The target is a DUF2288 domain-containing protein from Polyangiaceae.

Target sequence: MREQLAKTLGEVFWTDLRAHAVRDGVILVAADLDLLDVGEAIAANDAAKVQAWIAAGKLTKPTAEDLARWPLQLDLRFLSLVVAPFVLVRRPASPPPS

Starting antibody Fv, numbered sequentially along each chain: VH: QVQLQESGPGLVKPSQTLSLTCSFSGFPDITGWDTVGWIRQPSGKGLEWLAHIYFDGRTVYNPSLKSRLTISKDTSKNQVSLKITSVTAADTAVYFCAHSRYYSRNFDYWGQGTLVTVSS VL: DIQMTQSTSSLSASVGDRVTITCRASQSIDNFLNWYQQKPGKAVKLLIYYASRLYSGVPSRFSGSGSGTDYTLTISSLQQEDFATYFCQQFFDYPYTFGQGTKLEIK

Modelled complex:
């Protein structure tokens, strides 16, 4: 399971995530969590782990502001992991000041 | 322990609004990603998913019925309600409420169902 | 909408038999399929999630398999308490849809 999930780990652009976002399939993962650990817990239906992370604010859905802003940032990259039908995404770092 | 129980009017006249309530208790570790939803079953027929509401307030409806459905929650009473407007005989069914989670999308706990008959 | 078809509406078998119940999706659903058991007057029970994963507390005689559009629920040694109607349900896309059910009658 973990090894199979790891094959989908990588960086993508918003254009690769848009279809998932339209279907409400994007899950944002806090910087201090390993995407593979979260992916395994979701795939295993480990409610105790996943609910604890949600309660701690470490798993979130994109906000309306995120969904309005990200399509305009064409060079923004997202570290992602596919746990179909969802994609787990590291919230991207703030862009450097221009 | 997890329990869900439906309550409804039993009998509703055509063109009226059907109101259903799901009372729930015993869920450990509830988050805004938990849902209560509604599924119905006409006599001798299959199950039809109607709607669900996340405990953070977000709603999802079956598009074929969306114009007649309203789902809402009252977190202070641990209740979820469904309204169906302009009912006809086609709305006669056993109505179930059920729990799910956003990331699992299976209905792991169900109520026993409540029969609603639409008849003049 | 994704249509779920259970081609057999009722099935008769004896205690101890191996029974299979089939479910077909109108498009590939990538194993996003659940199986449920319904008995009259009782709460519906989740048996199998993600096509093949046994839900906690479900007897090991129940198993699921399949891929793409074709899925099966298997009861390896039928017991008296397994008299029920069985539904598949896809969760690949909204609206969630169910098969029409297969009623298992024990001889």
């Amino acid at each position: 399971m973990r090894e199979q999930l790891a094959k989908t780990l990588g960086e993508v652009f918003w254009t690769d995530l848009r279809a998932h976002a339209v279907r409400d399939g994007v899950i944002l993962v806090a910087a201090d969590l390993d995407l593979l650990d979260v992916g395994e817990a979701i795939a295993a239906n480990d409610a105790a782990k996943v609910q604890a992370w949600i309660a701690a604010g470490k798993l979130t859905k994109p906000t309306a502001e995120d969904l309005a802003r990200w399509p305009l940032q064409l060079d923004l990259r997202f570290l992602s992991l596919v746990v179909a039908p969802f994609v787990l995404v590291r919230r991207p770092a703030s862009p450097p000041p221009s | 322990q997890v329990q869900l129980q439906e309550s409804g009017p039993g009998l509703v006249k055509p063109s009226q609004t059907l109101s259903l309530t799901c009372s729930f208790s015993g869920f450990p570790d509830i988050t805004g990603w938990d849902t209560v939803g509604w599924i119905r079953q006409p006599s001798g027929k299959g199950l039809e998913w109607l709607a669900h509401i996340y405990f953070d307030g977000r709603t999802v409806y079956n598009p074929s019925l969306k114009s007649r459905l309203t789902i809402s929650k009252d977190t202070s009473k641990n209740q979820v309600s469904l309204k169906i407007t302009s009912v006809t005989a086609a709305d006669t069914a056993v109505y179930f409420c059920a729990h799910s989670r956003y990331y699992s999308r299976n209905f792991d706990y169900w109520g026993q169902g409540t029969l609603v008959t639409v008849s003049s | 909408d994704i249509q779920m078809t259970q081609s057999t509406s009722s099935l008769s078998a004896s205690v101890g038999d191996r029974v299979t119940i089939t479910c077909r999706a109108s498009q590939s659903i990538d194993n996003f399929l659940n199986w449920y058991q319904q008995k009259p007057g009782k709460a519906v029970k989740l048996l199998i999630y993600y096509a093949s994963r046994l839900y906690s507390g479900v007897p090991s005689r129940f198993s699921g398999s399949g891929s793409g559009t074709d899925y099966t629920l298997t009861i390896s040694s039928l017991q008296q308490e397994d008299f029920a109607t069985y539904f598949c349900q896809q969760f690949f896309d909204y609206p969630y849809t169910f098969g029409q059910g297969t009623k298992l009658e024990i001889k």

All structures, and all gains, losses and ties in binding, are computed estimates rather than measurements.

In the first trial, the binder bearing heavy D29N, T31N and T35I with light F32V is predicted to outperform the starting design, and it becomes the current lead. In CDR-H1, heavy Asn31 hydrogen-bonds to target Gln51, where threonine only packed, while heavy Asn29 retains a backbone bond to that glutamine and heavy Asp34 loses its own bond. Heavy Ile35 makes no stable contact, and light Val32 covers target Ala84 and Pro85 as phenylalanine did. The new amide pairing may help, as may a new bond from heavy Tyr54 to target Asp24, but no single mutation can be credited.

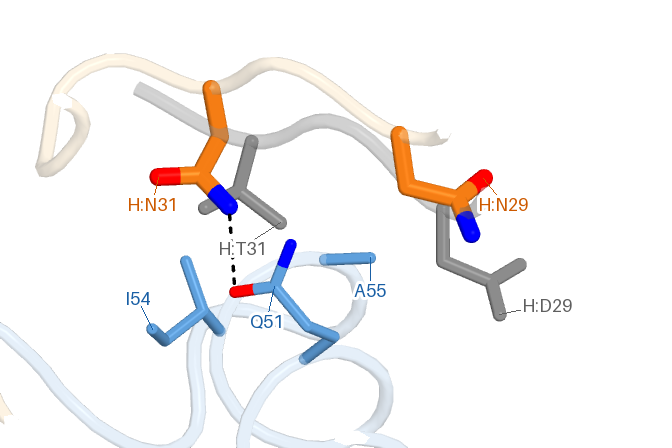
Heavy T31N and D29N beside target Gln51, Ile54 and Ala55, with old side chains gray, new ones orange and target residues blue. Here and below, any dashes link polar atoms that lie close in one sampled model; some don't hold up in repeat predictions, and the text doesn't count them.

Where heavy D34K and light Y94Q are made, predicted affinity falls steeply, and both are discarded. Light Tyr94 in CDR-L3 had rested against target Arg23 and Asp24 and hydrogen-bonded to the latter, whereas heavy Asp34 only grazed target Gln51. The variant cannot be placed reliably on the target, so its contacts offer no explanation.

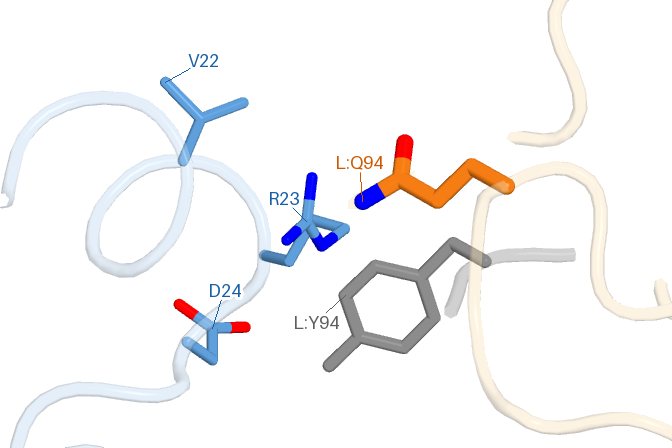
Light Y94Q near target Val22, Arg23 and Asp24.

For heavy R101L, S104E and R105F in CDR-H3, the prediction is weakened binding, and the current lead stands. Heavy Leu101 loses the arginine's contact with target Gln51, heavy Glu104 finds no partner, and heavy Phe105 adds target Asp24 to its position's contacts with Pro85 and Phe86. The binder shifts, and heavy Asn29 and Asn31 lose their hydrogen bonds to target Gln51, which may outweigh the added packing.

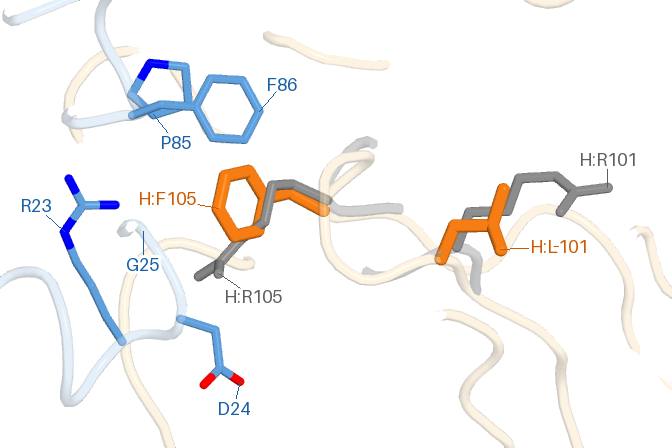
Heavy R105F and R101L with target Asp24, Pro85 and Phe86, the old binder superimposed on the new pose.

Under heavy N31I and Y102L, modelled binding is worse, and neither is kept. Heavy Ile31 touches target Gln51 but cannot hydrogen-bond through its side chain. Heavy Leu102 still meets target Phe86 but gives up the tyrosine's bonds to the backbone of target Arg23 and Asp24. Nonpolar contact seems a poor substitute for these polar links.

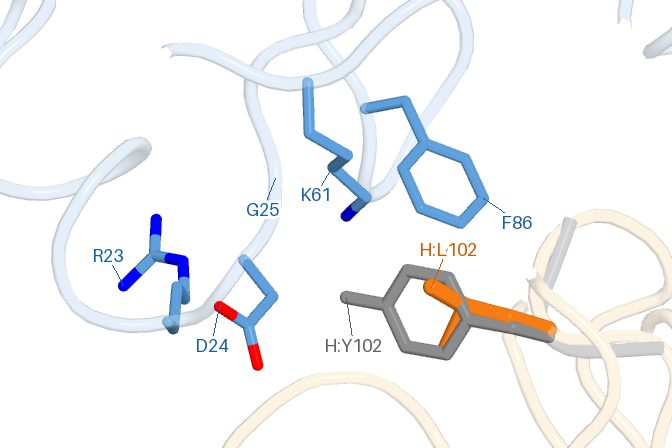
Heavy Y102L among target Arg23, Asp24, Lys61 and Phe86.

With heavy N29V and W33E and light D30F applied, binding is expected to be greatly reduced, and the set is dropped. Heavy Trp33 had spanned target Ile27, Ile54, Leu59, Thr60 and Lys61. Glutamate forms a salt bridge with that lysine but leaves much of this largely hydrophobic patch uncovered, a plausible cause of the loss. The other mutations also loosen contacts, with target Gln51 and Ala84 respectively, and the binder moves.

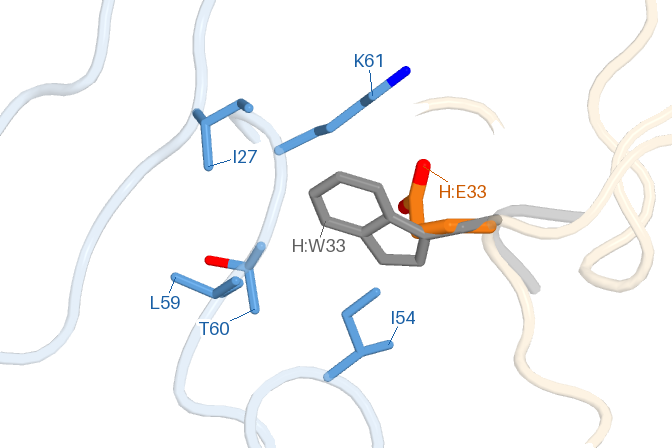
Heavy W33E against target Ile27, Ile54, Leu59, Thr60 and Lys61.

The binder bearing heavy D56E and light Y94S is predicted to underperform the current lead, which is retained. Heavy Glu56 preserves the aspartate's salt bridge to target Lys61, but the small light Ser94 no longer reaches target Arg23 or Asp24, and light-chain packing at target Ala84 also lapses. The missing tyrosine is the likelier cause.

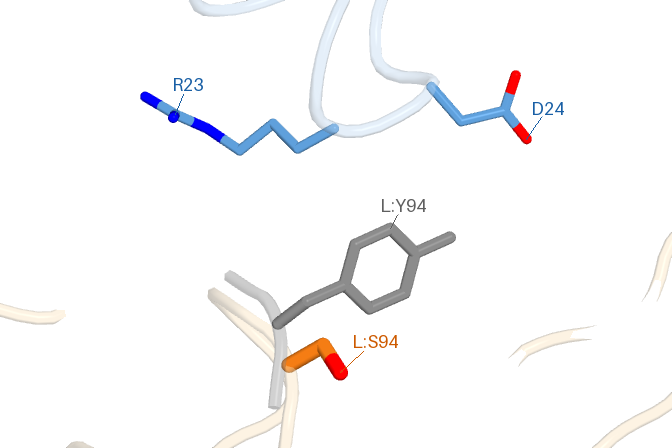
Light Y94S beside target Arg23 and Asp24.

Where heavy R105A is made alone, computed affinity climbs, giving a new current lead. Alanine keeps the contact with target Pro85 and gives up that with Phe86, so the contacts do not explain the gain. Possibly a long, charged side chain is costly to confine against this nonpolar surface.

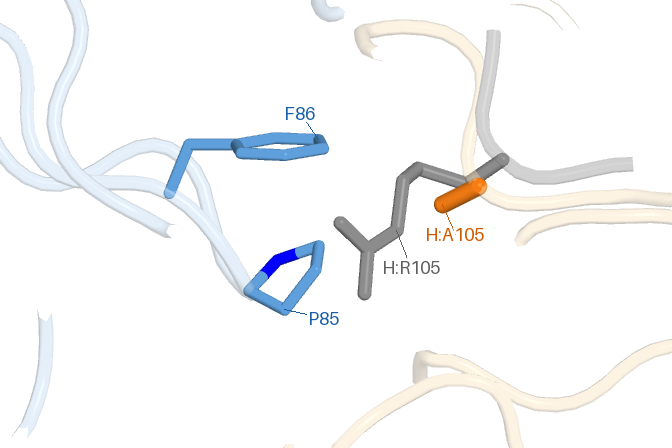
Heavy R105A next to target Pro85 and Phe86.

For heavy Y54R and N106F, the prediction is improved binding, and both are carried forward. In CDR-H2, heavy Arg54 replaces a hydrogen bond to target Asp24 with a salt bridge, although it lies against the similarly charged target Lys61. Heavy Phe106 reaches target Asn45, where asparagine had no lasting contact. Either change could account for the gain, which comes despite fewer light-chain contacts with target Arg23 and Asp24.

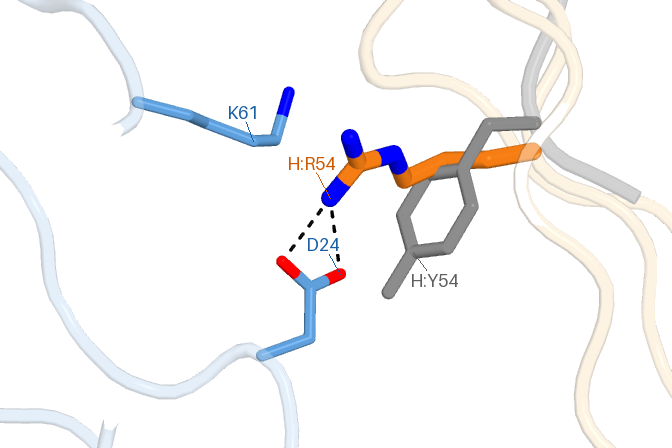
Heavy Y54R with target Asp24 and Lys61.

Under heavy G32D and V36I with light F92Y, predicted binding is essentially unaffected, and the current lead stays. Neither new heavy-chain residue engages the target. Light Tyr92 loses the phenylalanine's backbone bond to target Arg23 and only brushes target Ala84 and Pro85, suggesting that these contacts are dispensable or their loss is offset.

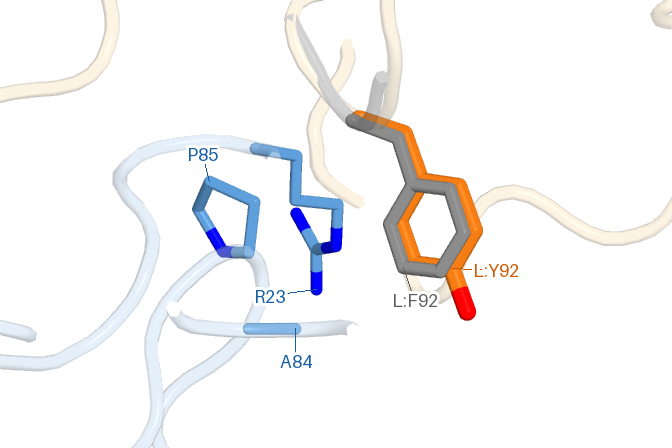
Light F92Y near target Arg23, Ala84 and Pro85.

With light Y49I and R53F applied, modelled binding is sharply reduced, and the pair is rejected. Light Tyr49 in the framework and light Arg53 in CDR-L2 had hydrogen-bonded to the backbone of target Ala44 and Ala43, respectively. Both bonds disappear, although light Ile49 still touches target Asn45. The alanines end a helix, where exposed carbonyls probably favor donors that neither new side chain supplies.

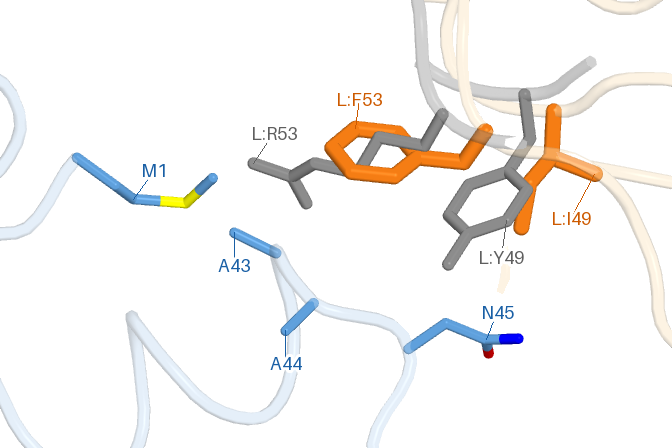
Light R53F and Y49I with target Met1, Ala43, Ala44 and Asn45.

The binder bearing heavy V36I, R54Q and V60R is predicted to outperform the current lead and replaces it. Heavy Gln54 hydrogen-bonds to target Lys61, where arginine had placed a like charge. Heavy Arg60, reaching where valine did not, takes over the salt bridge to target Asp24 and bonds to the backbone of target Val22. Heavy Ile36 stays off the interface. The charges may be better arranged overall, though heavy Arg58 leaves target Asp24 for the backbone of Pro62, close to Lys61.

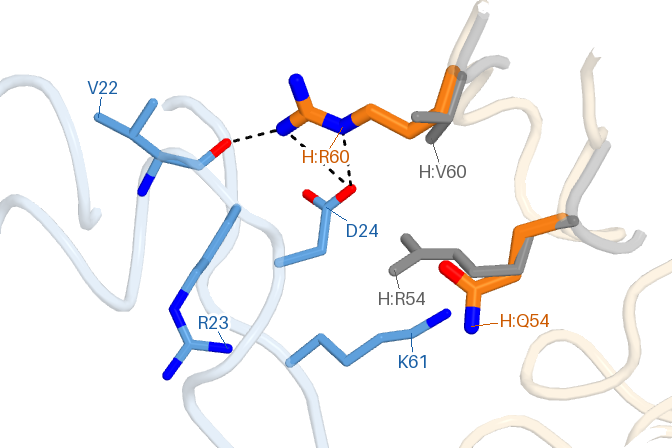
Heavy R54Q and V60R with target Val22, Asp24 and Lys61.

Where heavy N29D, Q54Y and F106Y are made, predicted affinity is about preserved, and none is adopted. Heavy Asp29 gains a backbone bond to target Gln51, heavy Tyr54 trades a hydrogen bond with target Lys61 for one with Asp24, and heavy Tyr106 adds one to target Asn45. The extra bonds may merely repay the cost of displacing water.

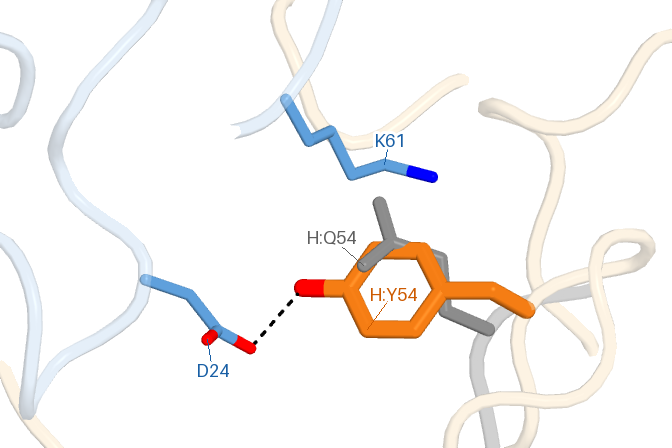
Heavy Q54Y beside target Asp24 and Lys61.

For heavy N31D and G32D, the prediction is improved binding, and this variant becomes the current lead. Heavy Asp31 loses the hydrogen bond to target Gln51, as does heavy Tyr103, while heavy Asp32 keeps the glycine's backbone bond to target Lys61. These local contacts do not explain the gain. It may reflect general attraction to that lysine, or the resettling of heavy Tyr102, which leaves target Phe86 to lie on Val26 and Ile27 and bond to the Val26 backbone.

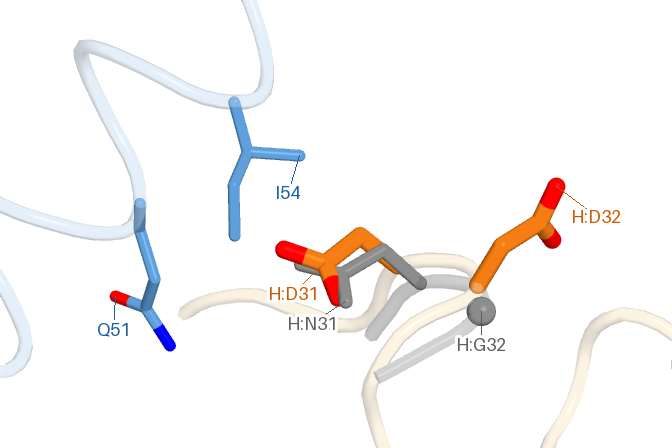
Heavy N31D and G32D with target Gln51 and Ile54.

Under heavy R58K, R60Y and S104V with light Y94K, computed binding is worse, and the current lead is unchanged. Heavy Lys58 gains a salt bridge to target Asp24, but heavy Tyr60 reduces its own to a hydrogen bond, and heavy Val104 remains peripheral. Light Lys94 loses the tyrosine's hold on target Asp24 and scarcely meets Arg23. This fits the earlier losses on replacing light Tyr94, though none isolates it.

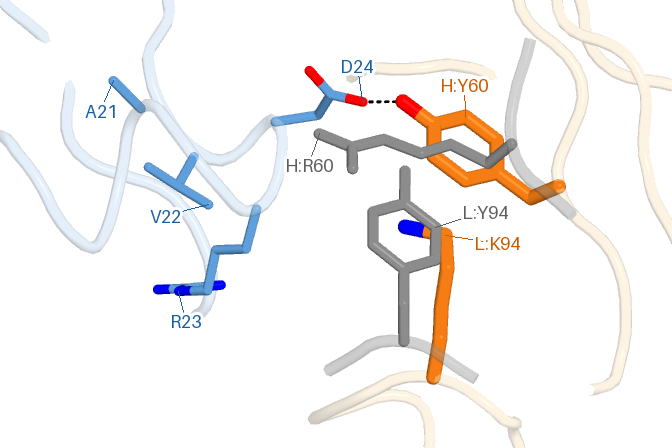
Heavy R60Y and light Y94K near target Val22, Arg23 and Asp24.

With heavy N29H and D56W applied, binding is expected to be much reduced, and both are set aside. Heavy His29 loses the hydrogen bond to target Gln51, and heavy Trp56 loses the salt bridge to target Lys61. Neither ring finds a stable contact, so short polar side chains probably fit these sites better.

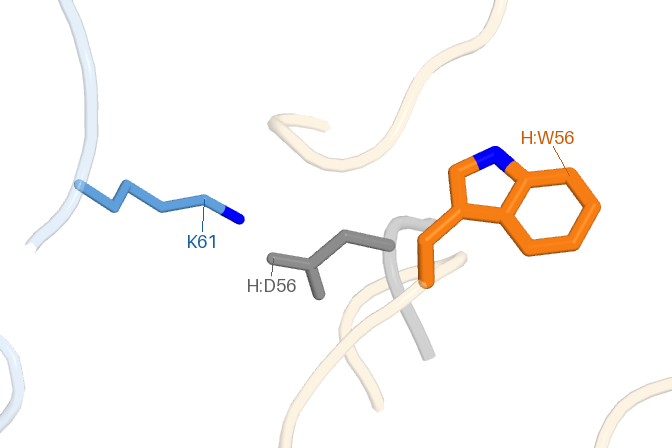
Heavy D56W near target Lys61.

The best design overall emerges from the heavy N31D and G32D trial and is predicted to bind far better than the start, with a confidently modelled interface. Relative to the start, it carries heavy D29N, T31D, G32D, T35I, V36I, Y54Q, V60R, R105A and N106F, with light F32V.

Final sequence: VH: QVQLQESGPGLVKPSQTLSLTCSFSGFPNIDDWDIIGWIRQPSGKGLEWLAHIQFDGRTRYNPSLKSRLTISKDTSKNQVSLKITSVTAADTAVYFCAHSRYYSAFFDYWGQGTLVTVSS VL: DIQMTQSTSSLSASVGDRVTITCRASQSIDNVLNWYQQKPGKAVKLLIYYASRLYSGVPSRFSGSGSGTDYTLTISSLQQEDFATYFCQQFFDYPYTFGQGTKLEIK

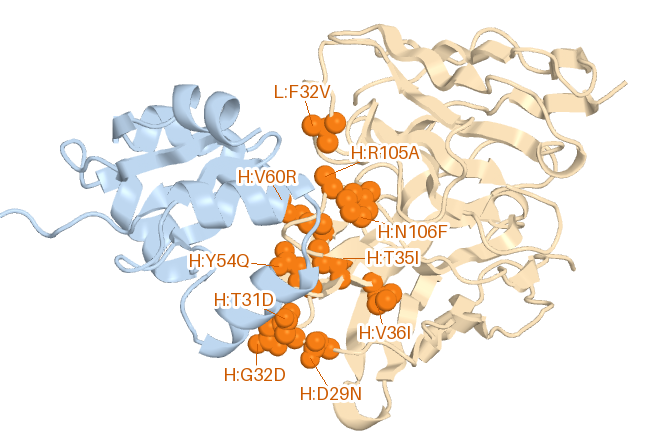
The final complex, with the target pale blue, the binder pale orange and side chains that differ from the start as orange spheres.

The predictions favor aromatic anchors surrounded by matched polar groups, although most of the evidence comes from combined mutations. Heavy Trp33, Tyr102 and Tyr103 cover the hydrophobic surface around target Ile27, Val50 and Ile54, while light Tyr94 holds target Arg23 and Asp24. Around these, the favored residues are an acid at heavy 56 for target Lys61, arginine at heavy 60 for target Asp24, asparagine or aspartate at heavy 29 for target Gln51, and hydrogen-bond donors at light 49 and 53. Alanine is preferred to arginine at heavy 105, and heavy 54 tolerates several hydrogen-bonding side chains. The predictions disfavor replacing the aromatic anchors with smaller or charged residues, and exchanging hydrogen bonds or salt bridges for hydrophobic bulk.